A minibinder against a Bacteroidota NUDIX domain protein

The starting design is an 89-residue helical minibinder that sits against the strands and adjoining loops of its target, a NUDIX domain-containing protein from a Bacteroidota bacterium. All structures and binding effects here are computed rather than measured, and they may be mistaken.

Target sequence: MTMQSTLTQQQIRPIALCIFRKGASILVAEGYDPYKQEAYYRPPGGSMAFGEYSWETVRREIREELGEEIKNLTFLGPAEYVFQHEGEAGHEIVFIFEGELANKKAYQAETLEGSGAASGSFRAVWKPIADFRRKKARLYPEGLLDYLA

Starting design: DEALMERFQRSMKRLQPLVEAMGRGDPAAEAEFQALIGEIAGDPELYAVAKEELSRRIEELKEKALGLAYLIARAVLKFIYKELKRANQ

The predicted pose of the binder on its target:
């Protein structure tokens, strides 16, 4: 009996995200949860495809989502995120990188337009890290802040 | 119908960002959202395509991905679907 075909739809999702810094701000994708009626923020990136190393995932997702290339990509470490959302369970293991956008003009814009498979278009914004530490904005995963100290 | 599907797709590209802008408290986004919802709900053929396609996408996201970004994307689609049904009544 296969565990994945009949009884379980719960999976651990490997995710890779990249932190881009601009002064005391980081680049985050902006989303809205209409049931909780709140914004949430997450660095750009996405799900690892089968056969990808996490650094490959990050480069691919940044190209796909933002049309950008990364310089000086460095692995910072993992985070885990286990959650419930509207009765649905979620479990992510997140590989956290940092890097620099090769296109310096991206640092001059207040927002960048992106595209993602699940959400279509989205806004990426430079947001002060302090907004997350003060709980003025929700950063996901929350363990991400440990890499920003 | 390919033409109806394309109209639906264009409407969805507009509706999804409006949900986010409404969450930020933009009253112009609320008005534009309701106008687009009314346009779809008031066109029986477009409404039927929207209802079928939203139902399919909501179910696909439930089955394909359980990460937070996908669950929230699914929640946005469910919100739009509920608003369409309300406006169609």
């Amino acid at each position: 009996m296969t565990m994945q075909s009949t009884l379980t739809q719960q999976q651990i999702r490997p995710i890779a995200l990249c932190i881009f810094r601009k002064g005391a701000s980081i680049l985050v994708a902006e989303g809205y949860d209409p049931y909780k009626q709140e914004a949430y923020y997450r660095p750009p990136g996405g799900s690892m495809a089968f056969g990808e190393y996490s650094w490959e995932t990050v480069r691919r997702e940044i190209r796909e989502e933002l049309g950008e290339e990364i310089k000086n990509l460095t692995f910072l470490g993992p985070a885990e995120y286990v959650f419930q959302h509207e009765g649905e369970a979620g479990h992510e293991i997140v590989f956290i990188f940092e890097g620099e956008l090769a296109n310096k003009k991206a640092y001059q814009a207040e927002t960048l337009e992106g595209s993602g498979a699940a959400s279509g278009s989205f806004r990426a914004v430079w947001k002060p890290i302090a907004d997350f530490r003060r709980k003025k904005a929700r950063l996901y995963p929350e363990g991400l802040l440990d890499y920003l100290a | 119908d390919e033409a109806l599907m394309e109209r639906f797709q264009r409407s969805m590209k507009r509706l999804q960002p409006l949900v986010e802008a409404m969450g930020r408290g933009d009253p112009a986004a609320e008005a534009e959202f309701q106008a687009l919802i009314g346009e779809i709900a008031g066109d029986p053929e477009l409404y039927a395509v929207a209802k079928e396609e939203l139902s399919r996408r909501i179910e696909e996201l439930k089955e394909k991905a359980l990460g937070l970004a996908y669950l929230i994307a699914r929640a946005v689609l469910k919100f739009i679907y509920k608003e369409l049904k309300r406006a169609n009544q």

Most of the contact comes from the binder's fourth helix. Its L68 lies against target Y81, F83 and Y140, its L71 against target F83, H85 and E88, and its I72 against target D33, Y40 and H85. The same helix meets the target's loops at P34 and A118. From the binder's first helix, V19 and E20 rest on target Y32, and R24 forms a salt bridge with target E30. Each new design is made from, and compared with, the best binder so far, which I call the template.

Variant L66N, assessed against the target, shows a predicted gain in affinity. The leucine, in the loop before the fourth helix, only skims the target. The asparagine hydrogen-bonds to the backbone of target Q9, rests against Q11 and makes a main-chain hydrogen bond with H91. A small polar residue seems better suited to this exposed target backbone, and the design becomes the template.

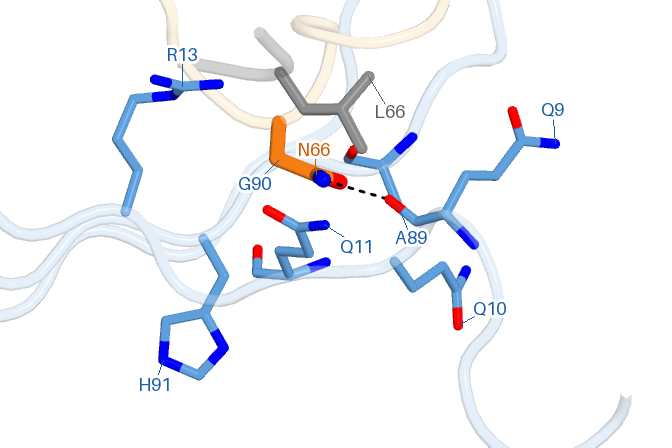
L66N near target Q9, Q11 and H91, with the old side chain in gray, the new one in orange and target residues in blue. In every panel, a dashed line is a polar contact in that particular model; only those that persist from model to model count as bonds in the text.

The L68F variant is predicted to bind less strongly than the template. The phenylalanine keeps the leucine's aromatic neighbours and adds target Y40, but binder N66 loses its contacts with target Q11 and H91. Although other contacts appear elsewhere, fitting the larger ring may come at the loop's expense. The template keeps its leucine.

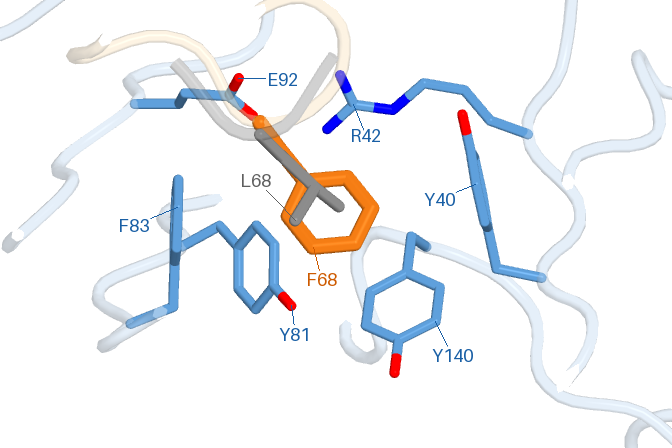
L68F among target Y40, Y81, F83 and Y140.

The complex with the E20M, G67M, I72R and F79L variant is modelled as far weaker, and the design is dropped. It cannot be placed reliably, so there are no new contacts to read. Arginine puts a charge where isoleucine lay against target D33 and Y40, and methionine adds bulk at a loop glycine close to target F83 and E92. Either could be disruptive, but the four substitutions cannot be separated.

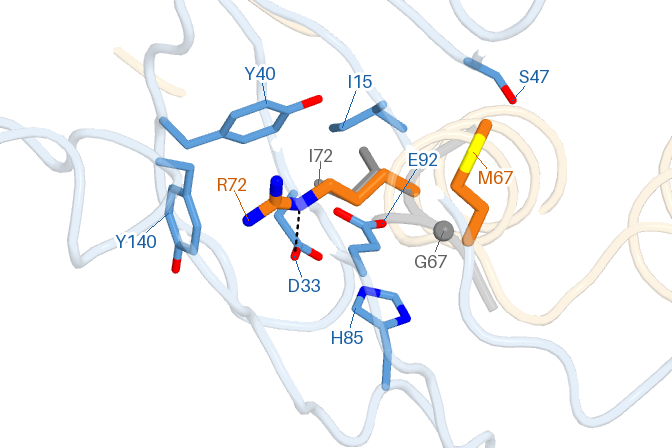
I72R and G67M with target D33, Y40, H85 and E92.

A65L is computed to be strongly unfavorable. The alanine, in the binder's loop, only grazes target A89, yet with leucine there no dependable binding mode emerges. That light contact does not explain so large an effect, though the loop may lack room for a bigger side chain. The template stands.

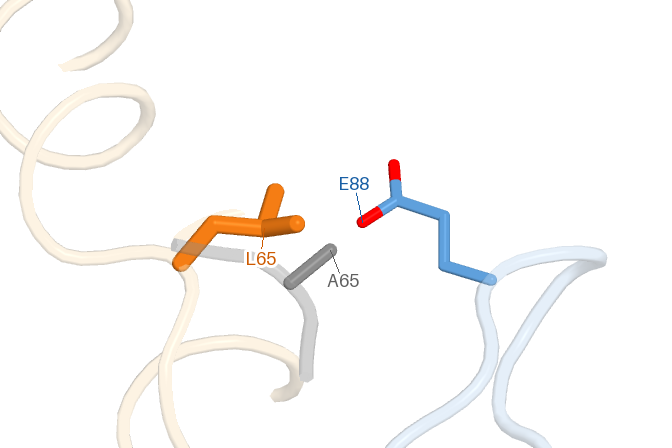
A65L beside target E88.

Once I72V is made, the predicted interaction is severely undermined. Valine is only one carbon smaller than the isoleucine that touches target D33 and Y40, but the binder's placement becomes uncertain. I infer that this position needs enough length to reach the target's strands. The valine is not kept.

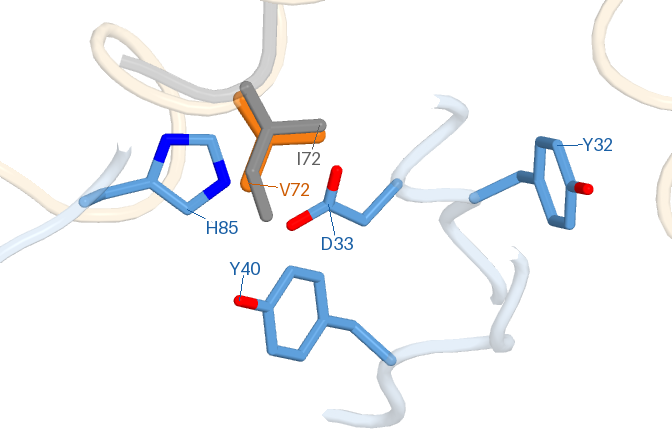
I72V with target Y32, D33, Y40 and H85.

The design combining E20Y, L68D, Y70F and I72K shows a large loss in predicted affinity and is set aside, with no trustworthy model of its complex. Binder L68 and I72 both lay against target aromatic rings, and burying charges in their place is probably costly, although the other two substitutions may contribute.

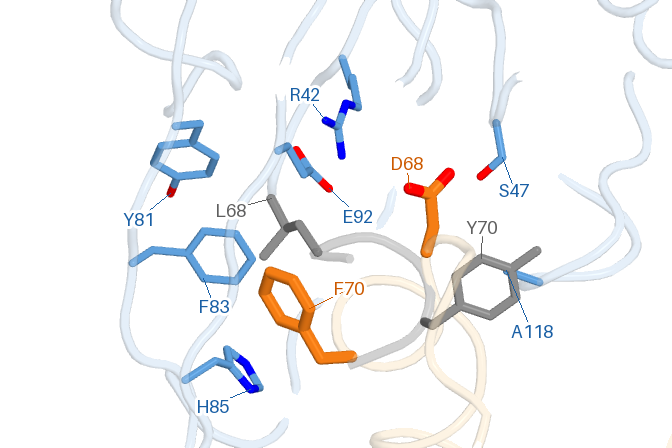
L68D and Y70F laid onto the earlier design's pose, with target Y81, F83, E92 and A118.

With L71D alone, the binder is expected to hold the target far less strongly, and it finds no well-defined position. The leucine covers target F83, H85 and E88. Aspartate would give up that nonpolar cover and bring a negative charge close to the target's glutamate, a plausible double penalty. Leucine stays.

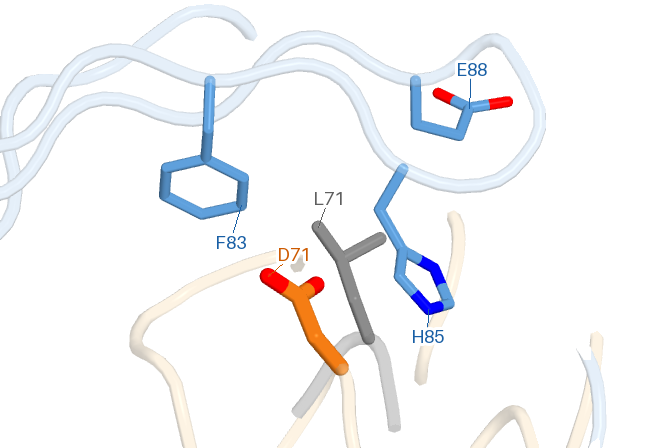
L71D laid onto the earlier design's pose, with target F83, H85 and E88.

The complex between the target and the V19I, L68F and I72M variant is predicted to be tighter, and this design becomes the template. Binder I19 settles onto target Y32, which the valine had only brushed in the previous template. Binder F68 adds target Y40 and R42 to the leucine's contacts, while M72 extends to target Y35 and H85. Since L68F alone was unfavorable, either its companions supply the gain or they help the ring fit, as a flexible methionine one turn away might.

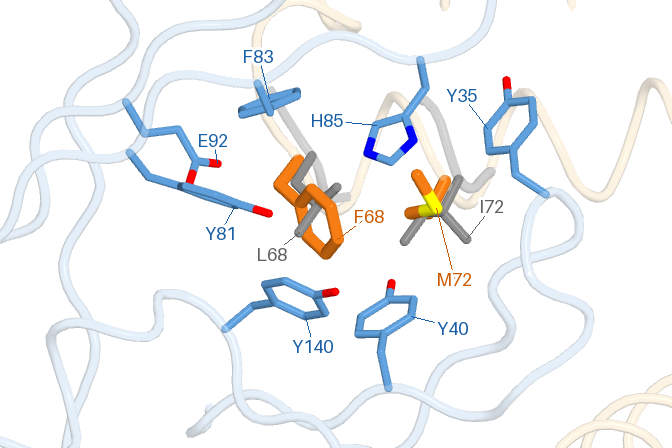
L68F and I72M among target Y35, Y40, Y81, F83, H85 and Y140.

E20Q, R74K and F79Y together are unfavorable in the prediction and are not adopted. Glutamine removes a negative charge near target E30, lysine keeps the arginine's salt bridge to target E88, and tyrosine remains on target P34. Nothing local accounts for the loss, but binder K64 and N66 let go of target R13, and binder Y70 leaves target A117.

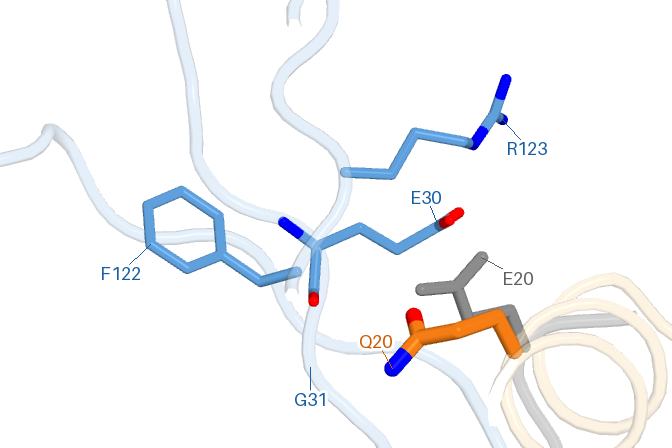
E20Q near target E30, G31 and R123.

Once R24N, A75M, K78R and F79N are made, the modelled interaction is badly weakened, leaving no credible docked structure. In the template, binder R24 pairs with target E30, while A75 and F79 lie on target P34. Losing the charge and the ring, or crowding that target loop with methionine, could each matter. None is carried forward.

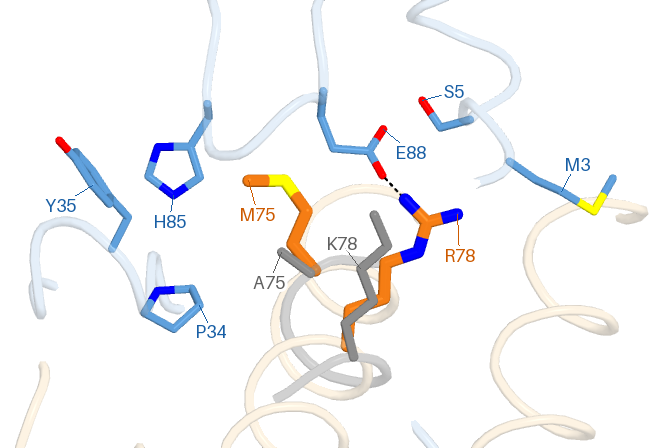
A75M and K78R with target P34, Y35, H85 and E88.

The design with E20Y, F68Y, A73H and A75I gives a large drop in computed affinity and is discarded. Binder Y20 gains target Y32, I75 gains target E86, and Y68 and H73 keep their predecessors' partners. However, the main-chain hydrogen bond from binder G23 to target A39 disappears, and binder Y70 and M72 lose target A117 and Y35, respectively. The added bulk may prop the surfaces apart, though the contacts hardly explain the size of the drop.

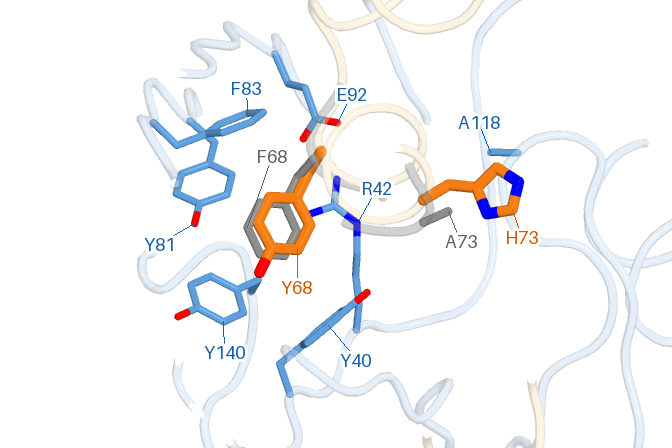
F68Y and A73H with target Y40, R42, Y81, F83 and A118.

The variant carrying E20Q, M22L, A69D and F79Y is predicted to bind more strongly and takes over as the template. Early in the fourth helix, where alanine made only glancing contact, D69 forms a salt bridge with target R42 and a hydrogen bond to target Y40. Binder L22 also sits more fully on target Y32 than methionine did. E20Q and F79Y already appeared in a losing design, so A69D and M22L are the likelier contributors, but neither is tested alone.

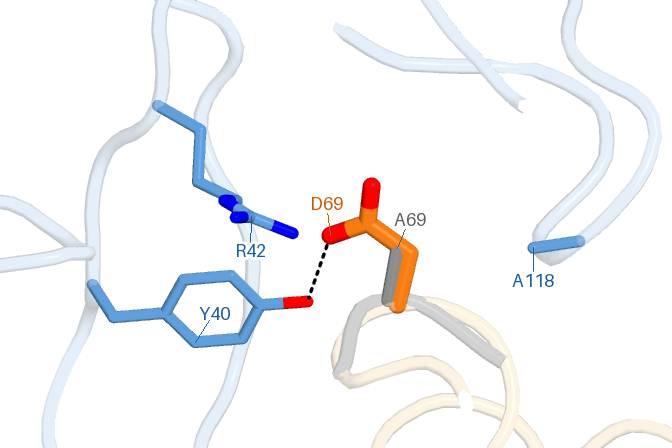
A69D with target Y40, R42 and A118.

The complex formed by the A65G, A75T, K82E and K85E variant is modelled as tighter again, and all four are carried forward. Binder T75 gives up the alanine's contact with target P34 but hydrogen-bonds to target H85. Further along the helix, E82 lies against target Y35 and hydrogen-bonds to it, where lysine had no lasting partner. Binder G65 is only lightly involved and E85 makes no stable contact. The new polar bonds are a possible explanation, but the gain belongs to the group.

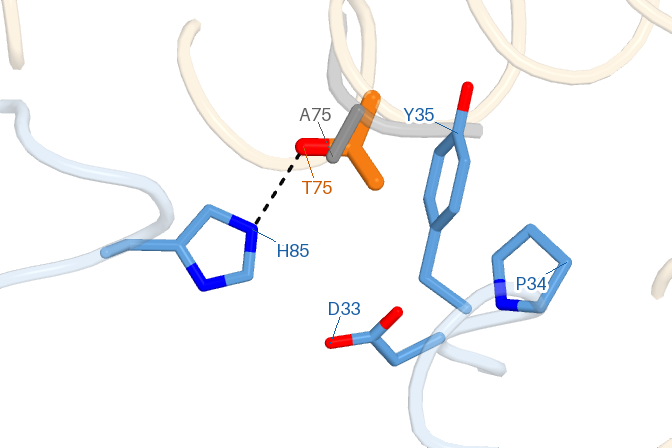
A75T with target D33, P34, Y35 and H85.

L22M with M72I, restoring two starting residues, is predicted to be unfavorable. Binder M22 scarcely reaches target Y32, and I72 keeps target Y40 and H85 but loses D33. Both helices appear to fit less closely, so either substitution could be responsible. The template retains L22 and M72.

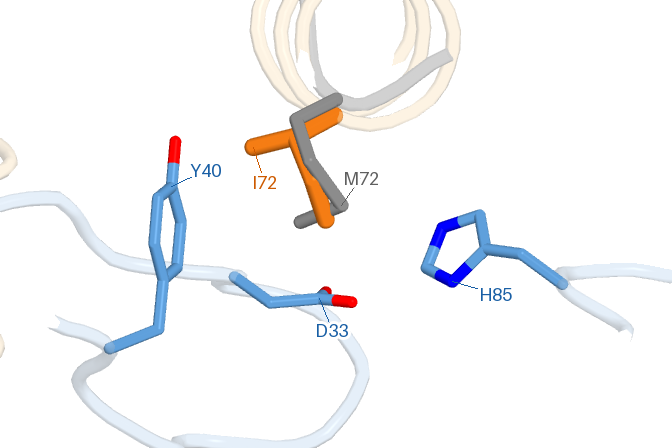
M72I with target D33, Y40 and H85.

With F68Q, K78I and E82Y in place, the computed interaction is greatly undermined, and the binder has no convincing orientation. Glutamine replaces the ring that sat among target Y40, Y81, F83 and Y140, which is my main suspect. The other two substitutions both alter contacts with target Y35, however, and may share the blame. The template is unchanged.

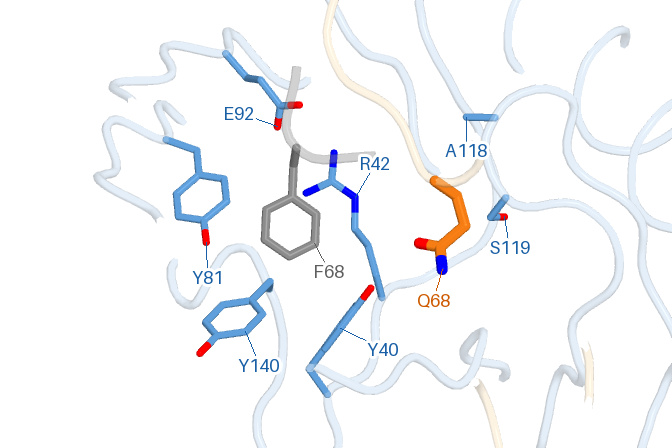
F68Q laid onto the earlier design's pose, with target Y40, R42, Y81 and Y140.

Variant N88A shows essentially no change in predicted affinity. Neither side chain, at the far end of the binder's fourth helix, holds a contact with the target, which fits the neutral result. The template keeps its asparagine.

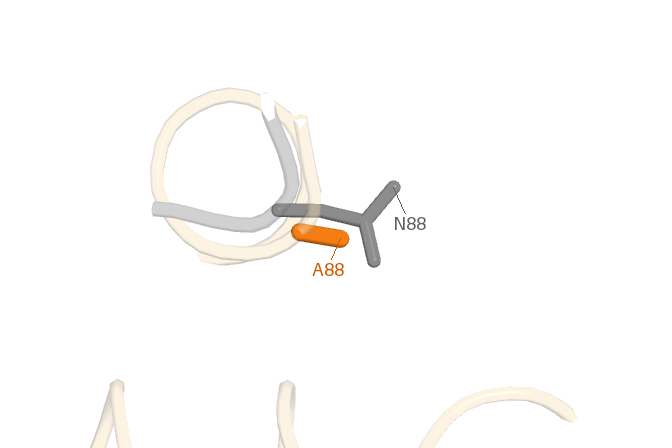
N88A, with no target residue close enough to be drawn.

The P17G and T75A variant is expected to bind more strongly than the template, and it is kept. Binder position 17, in the first helix, has no persistent target contact before or after. Binder A75 stays on target Y35 and gives up the hydrogen bond to H85, while neighbouring V76 gains target P34. That hydrogen bond is evidently dispensable here. Removing a proline may also relax the first helix, but the contacts do not settle the cause.

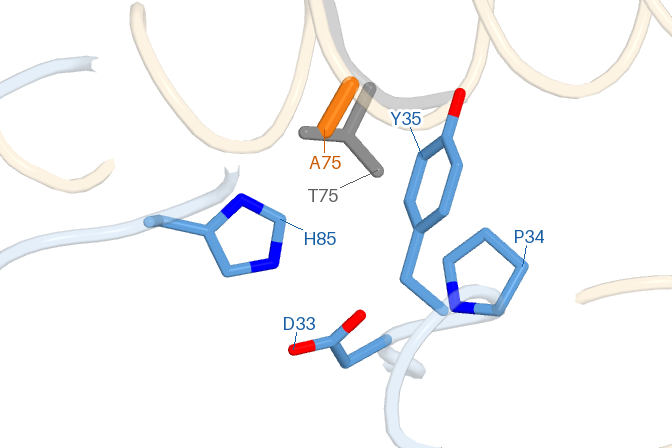
T75A with target D33, P34, Y35 and H85.

This last design is the best overall, with a confidently modelled interface and far better predicted binding than the start. It carries P17G, V19I, E20Q, M22L, A65G, L66N, L68F, A69D, I72M, F79Y, K82E and K85E.

Final design: DEALMERFQRSMKRLQGLIQALGRGDPAAEAEFQALIGEIAGDPELYAVAKEELSRRIEELKEKGNGFDYLMARAVLKYIYEELERANQ

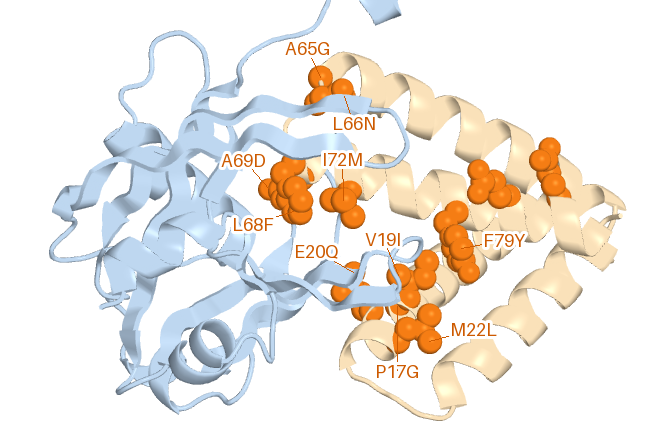
The whole final complex, with the target in pale blue, the binder in pale orange and side chains that differ from the start as orange spheres.

The predictions favor a nonpolar core at binder positions 68, 71 and 72, facing the aromatic residues of the target's strands. That means leucine at 71, a side chain with reach at 72, such as methionine, and phenylalanine at 68 when it comes with I19 and M72. In the preceding loop they favor a small residue at 65 and an asparagine at 66 that can bond to target backbone.

Around that core, where the evidence comes from grouped substitutions, the favored binder pairs D69 with target R42, R24 with target E30, and R74 with target E88. Its branched I19 and L22 cover target Y32, while a small A75, together with V76, Y79 and E82, lines the target loop at P34 and Y35. The clearest things to avoid are leucine's bulk at binder position 65, aspartate at 71 and a shortened side chain at 72. Polar replacements at 68 and positive charges at 72 are also suspect, since every design containing one is predicted to bind far less well.